Biochemist: The target is a sigma factor-like helix-turn-helix DNA-binding protein from Bacillaceae: MGAVSIDIAANGRRLESAFPLHTVEGVESFLEKLVSLEELKYTAGDYDVTIWLVDFYEALYEAKLSQAEKKIVYFLYFEGYRQKDLTEMFGYHKNTVNTLKKRAILKLAKYYDEIRQLEVNF

The starting minibinder is: SEKLRILYILQEQYVHAFFMPVAGEADADDADDDADDDEGSPAYRAKERRLRSMLRIMKKLKKELQ

Folding the sequences together gives this model.
Amino acid sequence: MGAVSIDIAANGRRLESAFPLHTVEGVESFLEKLVSLEELKYTAGDYDVTIWLVDFYEALYEAKLSQAEKKIVYFLYFEGYRQKDLTEMFGYHKNTVNTLKKRAILKLAKYYDEIRQLEVNF
Amino acid sequence: SEKLRILYILQEQYVHAFFMPVAGEADADDADDDADDDEGSPAYRAKERRLRSMLRIMKKLKKELQ
């Protein structure tokens, strides 16, 4: 049980304020809550979440995920499947699913770290 | 508002387009070597253009809604 309601402040339009996305832990935590965030778009009419997700969708594009990494991310975090389900569905070894997941998370965290450094430094 | 409704629709379309494999690239059986995106096929470039266009429109709508 770790499902805590995400506190979306009315003035908090930056995803990074709610999740330290420059870290692998922050990205993973955000991804685990993605289904709930998508539901908030529909039920609350909350434009802050909708605006947040624009930035995330850009990060997905810029992270240059491989096709295998995209497949893993899609089913784990957009469709809510378990890693174990993916081994059965695609014939992957469980280590492969976990490796692809970690690689995707790292690429996203690196993207956010790069843009964070541009905003803070220089 | 109408802009927010358009943004919702575009985000749904973006997710489907982003995760839809390009023909001939759906065979991602090798987890180690699948990160190469130097493919110059017309289908790959068309997908990339579509995604960039969608992102541009979403960012414009985001600015207008803020």

Structural biologist: All structures and binding effects here are computed from modelled interfaces, not measured.

Biochemist: What does K62L, in the binder's second helix, do?

Structural biologist: Predicted affinity falls sharply. Lys62 lies against the target's Ile51 and Val54 while forming a salt bridge with Asp55. Leucine keeps the nonpolar contacts and adds a backbone hydrogen bond to the target's Tyr47, but cannot pair with Asp55. The binder's Leu4 also loses its contacts. Lysine probably fits because it offers both a greasy stem and a charged tip.

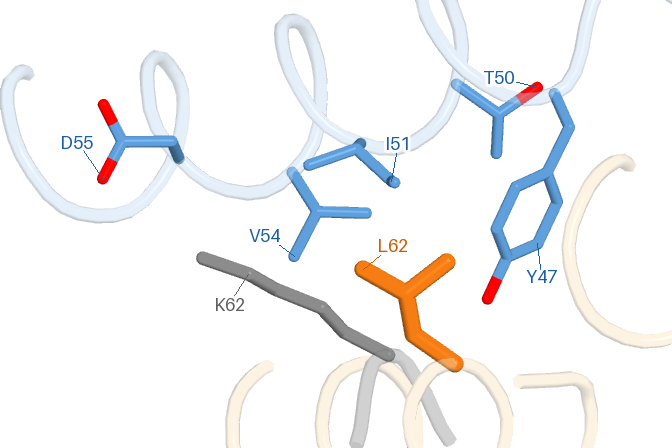
K62L beside target Ile51, Val54 and Asp55, with the old side chain gray, the new one orange and target residues blue. Dashes in these pictures mark polar contacts in a single prediction; only those that persist from model to model count as bonds in the text.

Biochemist: And A31L in the loop, with L55F and M58K in the second helix?

Structural biologist: The predicted effect is strongly negative. In the parent, Ala31 meets the target's Leu100 and Arg103, Leu55 touches Tyr57, Glu58 and Tyr61, and Met58 covers Val54 and Tyr57. The variant cannot be placed reliably, so its contacts are unknown. Extra bulk or a charge on that largely nonpolar patch could be responsible.

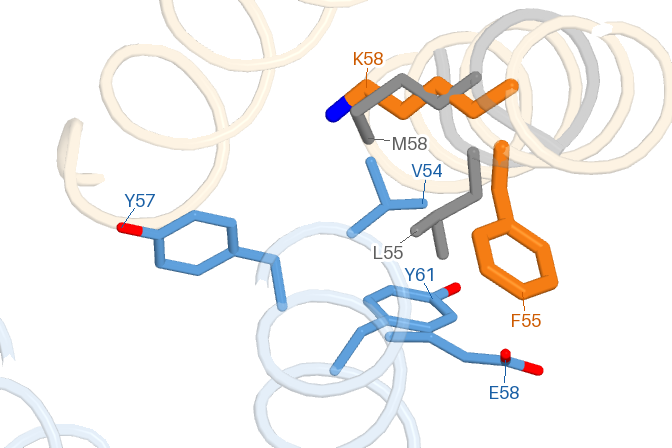
L55F and M58K with target Val54, Tyr57, Glu58 and Tyr61.

Biochemist: What about Q11L, Y14F and F18Y, all in the first helix?

Structural biologist: Computed binding goes up, and this becomes the parent. Gln11 hydrogen-bonds to the target's Lys41 and the Thr50 backbone, whereas Leu11 nestles against Leu53, Val54 and Tyr57. Phe14 stays on the target's Tyr57 but gives up a hydrogen bond to its backbone. Tyr18 keeps its contacts with the target's Leu60 and Lys70 and adds a hydrogen bond to the Leu60 backbone. A better nonpolar fit may outweigh the lost bonds, though no substitution can be credited alone.

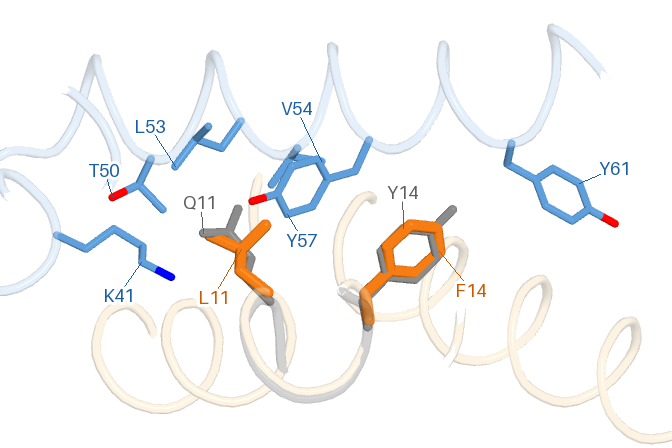
Q11L and Y14F with target Lys41, Thr50, Leu53, Val54 and Tyr57.

Biochemist: How does L65W, at the end of the second helix, fare?

Structural biologist: It is expected to hurt, so the parent keeps leucine. Leu65 touches the target's Tyr47 and makes a backbone hydrogen bond with it. Tryptophan retains the contact without the bond, perhaps because its large ring shifts the helix end.

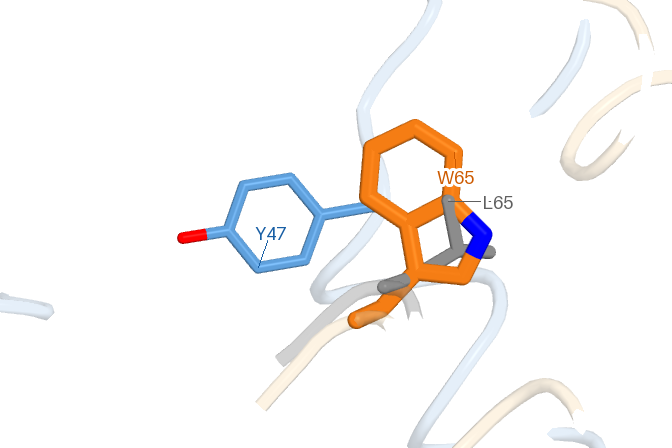
L65W next to target Tyr47.

Biochemist: What happens with V15I in the first helix?

Structural biologist: Predicted affinity is essentially unchanged, and valine stays. Both side chains rest against the target's Tyr57 and Phe78, so the extra carbon seems tolerated but finds no new partner.

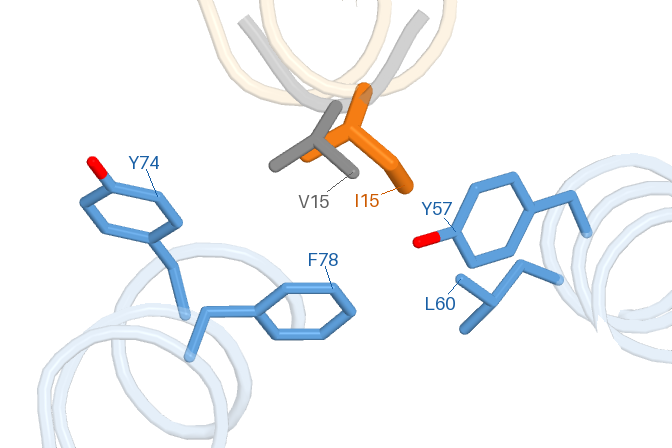
V15I with target Tyr57, Leu60, Tyr74 and Phe78.

Biochemist: And A31P in the loop?

Structural biologist: Predicted affinity increases, making this the new parent. Ala31's backbone hydrogen bond to the target's Arg103 gives way to a proline ring lying against Tyr92, Thr96 and Leu100. Nearby, the binder's Glu25 gains a salt bridge with the target's Lys70, and the binder's Ala28 reaches Gln67. Proline restricts the backbone, so it may settle the loop as well as supply nonpolar surface.

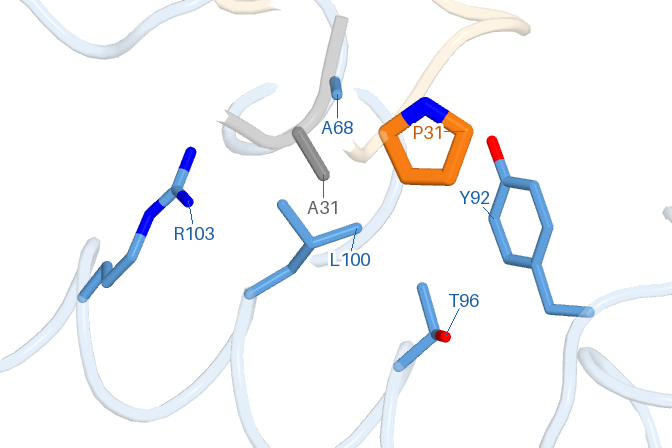
A31P with target Tyr92, Thr96, Leu100 and Arg103.

Biochemist: What comes of L4M and F19A in the first helix, plus D29E in the loop?

Structural biologist: Computed binding goes down. Met4 touches the target's Tyr47 and Thr50, just as leucine does. Phe19 spans the target's Lys70, Tyr74 and Phe78, but alanine keeps only Tyr74, adding a backbone hydrogen bond to Gln67. Glu29 loses Asp29's salt bridge with the target's Lys71. Either the missing ring or the broken charge pair could matter.

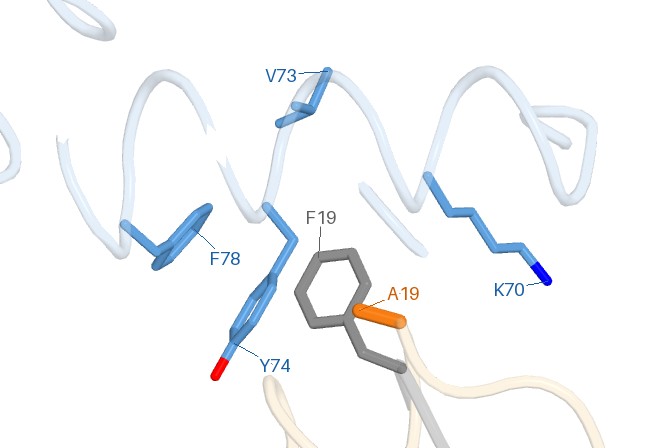
F19A with target Lys70, Val73, Tyr74 and Phe78.

Biochemist: Suppose the step is P31G.

Structural biologist: The predicted effect is negative. Glycine abandons the target's Tyr92, Thr96 and Leu100 and only grazes Arg103, while the binder's Glu25 and Ala28 lose contacts too. With no side chain and a flexible backbone, it probably leaves the loop less well seated.

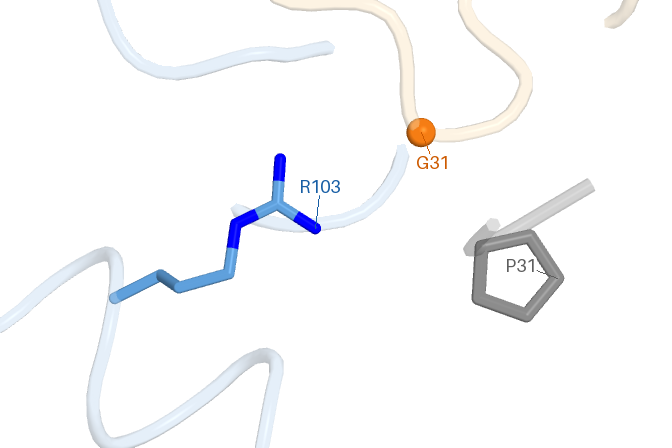
P31G near target Arg103, with the old binder overlaid on the new pose.

Biochemist: What about Y8R in the first helix?

Structural biologist: Predicted affinity decreases. Tyr8 leans on the target's Lys41. Arginine hydrogen-bonds to that residue's backbone, touches Tyr42 and forms a salt bridge with Asp46, so the local contacts don't explain the decline. Farther away, the binder's Glu25 loses its salt bridge with the target's Lys70.

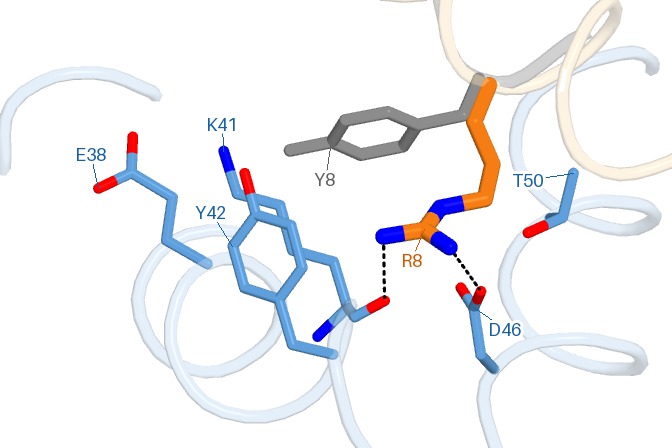
Y8R with target Lys41, Tyr42 and Asp46.

Biochemist: And Y8R together with V15I and D29E?

Structural biologist: That combination is expected to hurt. Arg8 contacts the target's Lys41 and Tyr42, this time without the Asp46 salt bridge. Ile15 matches valine's contacts, and Glu29 exchanges the pairing with the target's Lys71 for no lasting partner. The result agrees with Y8R alone, leaving the share of D29E unclear.

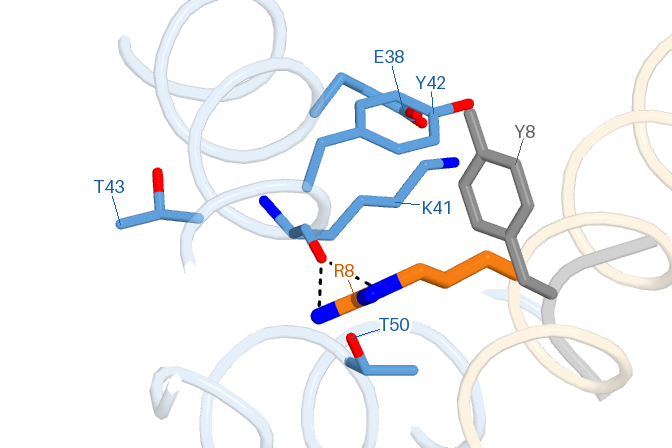
Y8R with target Glu38, Lys41 and Tyr42.

Biochemist: How does V15I alone do in the parent carrying Pro31?

Structural biologist: Computed binding holds about level, so Val15 remains. Isoleucine again meets the target's Tyr57 and Phe78, suggesting that either branched nonpolar side chain serves.

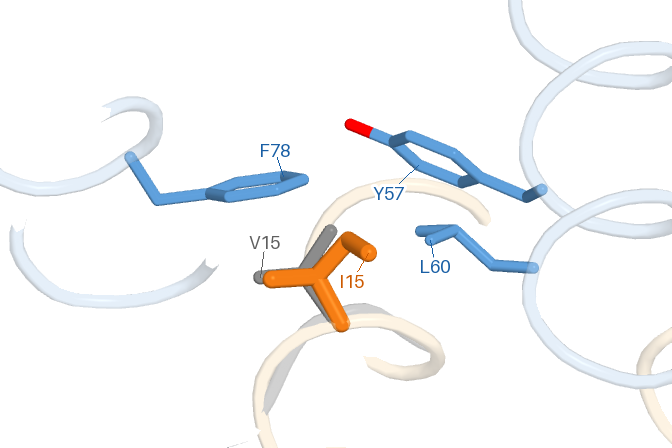
V15I with target Tyr57, Leu60 and Phe78.

Biochemist: What of D37N in the loop, with M58R and L65F in the second helix?

Structural biologist: Predicted affinity falls steeply. Asn37 loses Asp37's hydrogen bond to the target's Gln67, while Phe65 sits more fully on the target's Tyr47 than leucine does. Arg58 keeps methionine's contact with the target's Val54 and adds salt bridges to Asp55 and Glu58, but the binder's Lys62 slips off Val54. Arginine may crowd that neighbour, though the contacts hardly explain so large a drop.

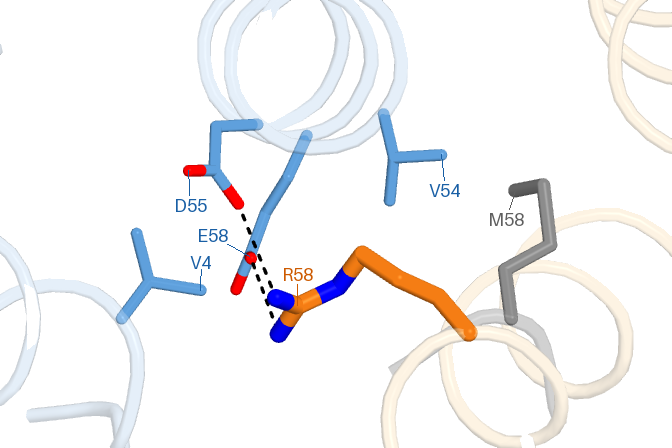
M58R with target Val54, Asp55 and Glu58.

Biochemist: And L4M, Y8R and V15I together?

Structural biologist: Here computed binding goes down. Met4 and Ile15 reproduce the parent's contacts, and Arg8 adds a hydrogen bond to the target's Lys41 backbone. In the binder's loop, Glu25 loses the target's Lys70 and Asp37 loses Gln67. Y8R is the likeliest cause, given its predicted cost alone.

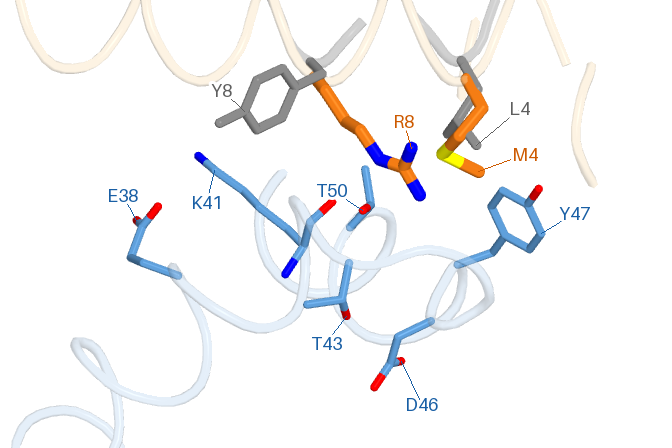
Y8R and L4M with target Lys41, Asp46, Tyr47 and Thr50.

Biochemist: What do L4D, L55E and K62E do?

Structural biologist: Predicted affinity decreases drastically, and the model finds no dependable binding arrangement. In the parent, Leu4 lies on the target's Tyr47 and Thr50, Leu55 on Glu58 and Tyr61, and Lys62 pairs with Asp55. The substitutions remove nonpolar surface and would put acids near the target's own acids, so repulsion is plausible, although their effects cannot be separated.

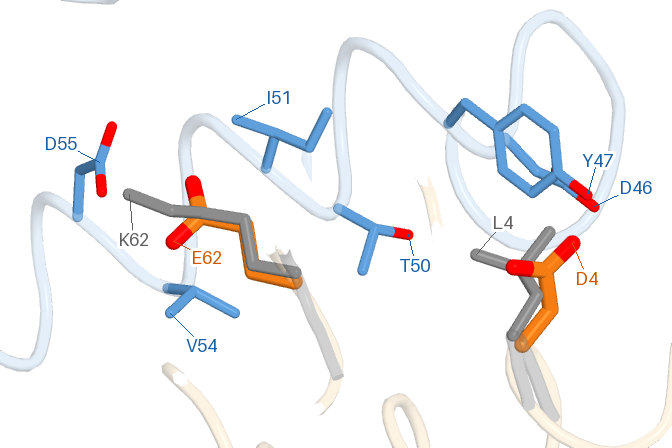
K62E and L4D with target Tyr47, Thr50, Ile51, Val54 and Asp55.

Biochemist: How about D29E by itself?

Structural biologist: The predicted effect is negative. Asp29 pairs with the target's Lys71, whereas glutamate merely brushes Tyr92, and the binder's Glu25 loses its salt bridge with Lys70. The charge is the same, so the longer side chain probably spoils the geometry.

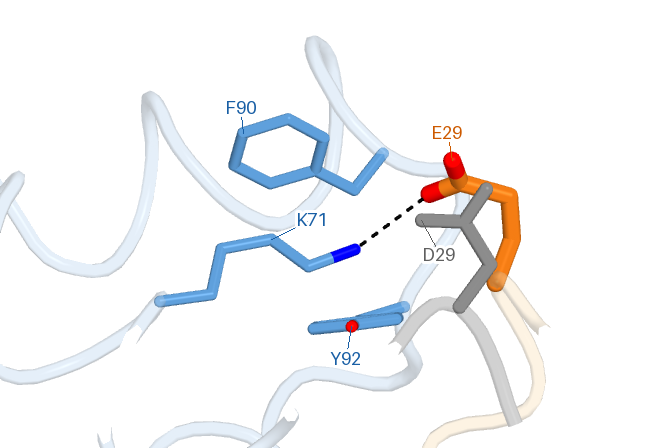
D29E with target Lys71, Phe90 and Tyr92.

Biochemist: And L7I, F14W and F19H in the first helix?

Structural biologist: They are expected to hurt. Ile7 keeps the target's Thr50 but loses Val54. Trp14 extends beyond the target's Tyr57 to Leu60 and Tyr61. His19 retains the target's Lys70 and Tyr74 and gains a backbone hydrogen bond to Gln67, but loses Phe78. The nonpolar losses may outweigh tryptophan's wider reach, though none is isolated.

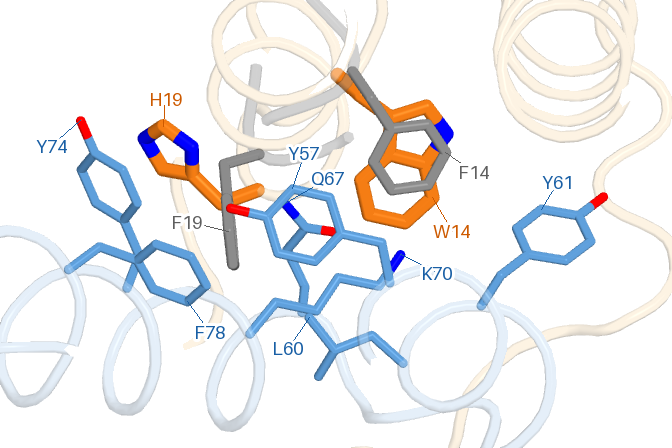
F19H and F14W with target Tyr57, Leu60, Tyr61, Lys70, Tyr74 and Phe78.

Biochemist: Which design comes out best overall?

Structural biologist: The one carrying Q11L, Y14F, F18Y and A31P. Its interface is confidently modelled, and its predicted binding is far better than at the start. Its sequence is: SEKLRILYILLEQFVHAYFMPVAGEADADDPDDDADDDEGSPAYRAKERRLRSMLRIMKKLKKELQ

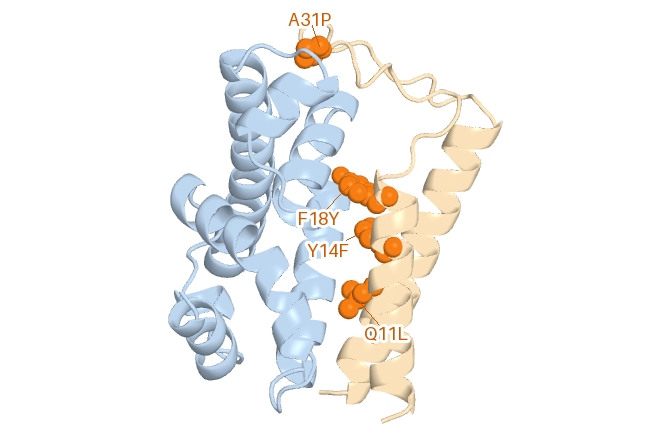
The whole final complex, with the target pale blue, the binder pale orange and side chains that differ from the start as orange spheres.

Biochemist: So what does this target want from a binder?

Structural biologist: The predictions favor a nonpolar first-helix face along the target's surface from Tyr47 to Phe78: leucines at binder positions 4, 7 and 11, phenylalanines at 14 and 19, and valine or isoleucine at 15. Tyr8 meets the target's Lys41, and Tyr18 offers a hydrogen bond to the Leu60 backbone. In the second helix, Leu55 and Met58 cover the target's Tyr61 and Val54, and Lys62 pairs with Asp55. Many of these preferences rest on grouped substitutions.

Single substitutions support Tyr8 and Lys62 more directly, along with two loop residues: a compact, rigid proline at 31 against the target's Tyr92, Thr96 and Leu100, and a short acid at 29 facing Lys71. The predictions argue against removing the positive charge at binder position 62, and against arginine at 8, glutamate at 29, glycine at 31 and tryptophan at 65. Less certainly, they disfavor charged side chains at 4, 55 and 58, and smaller or more polar ones at 19.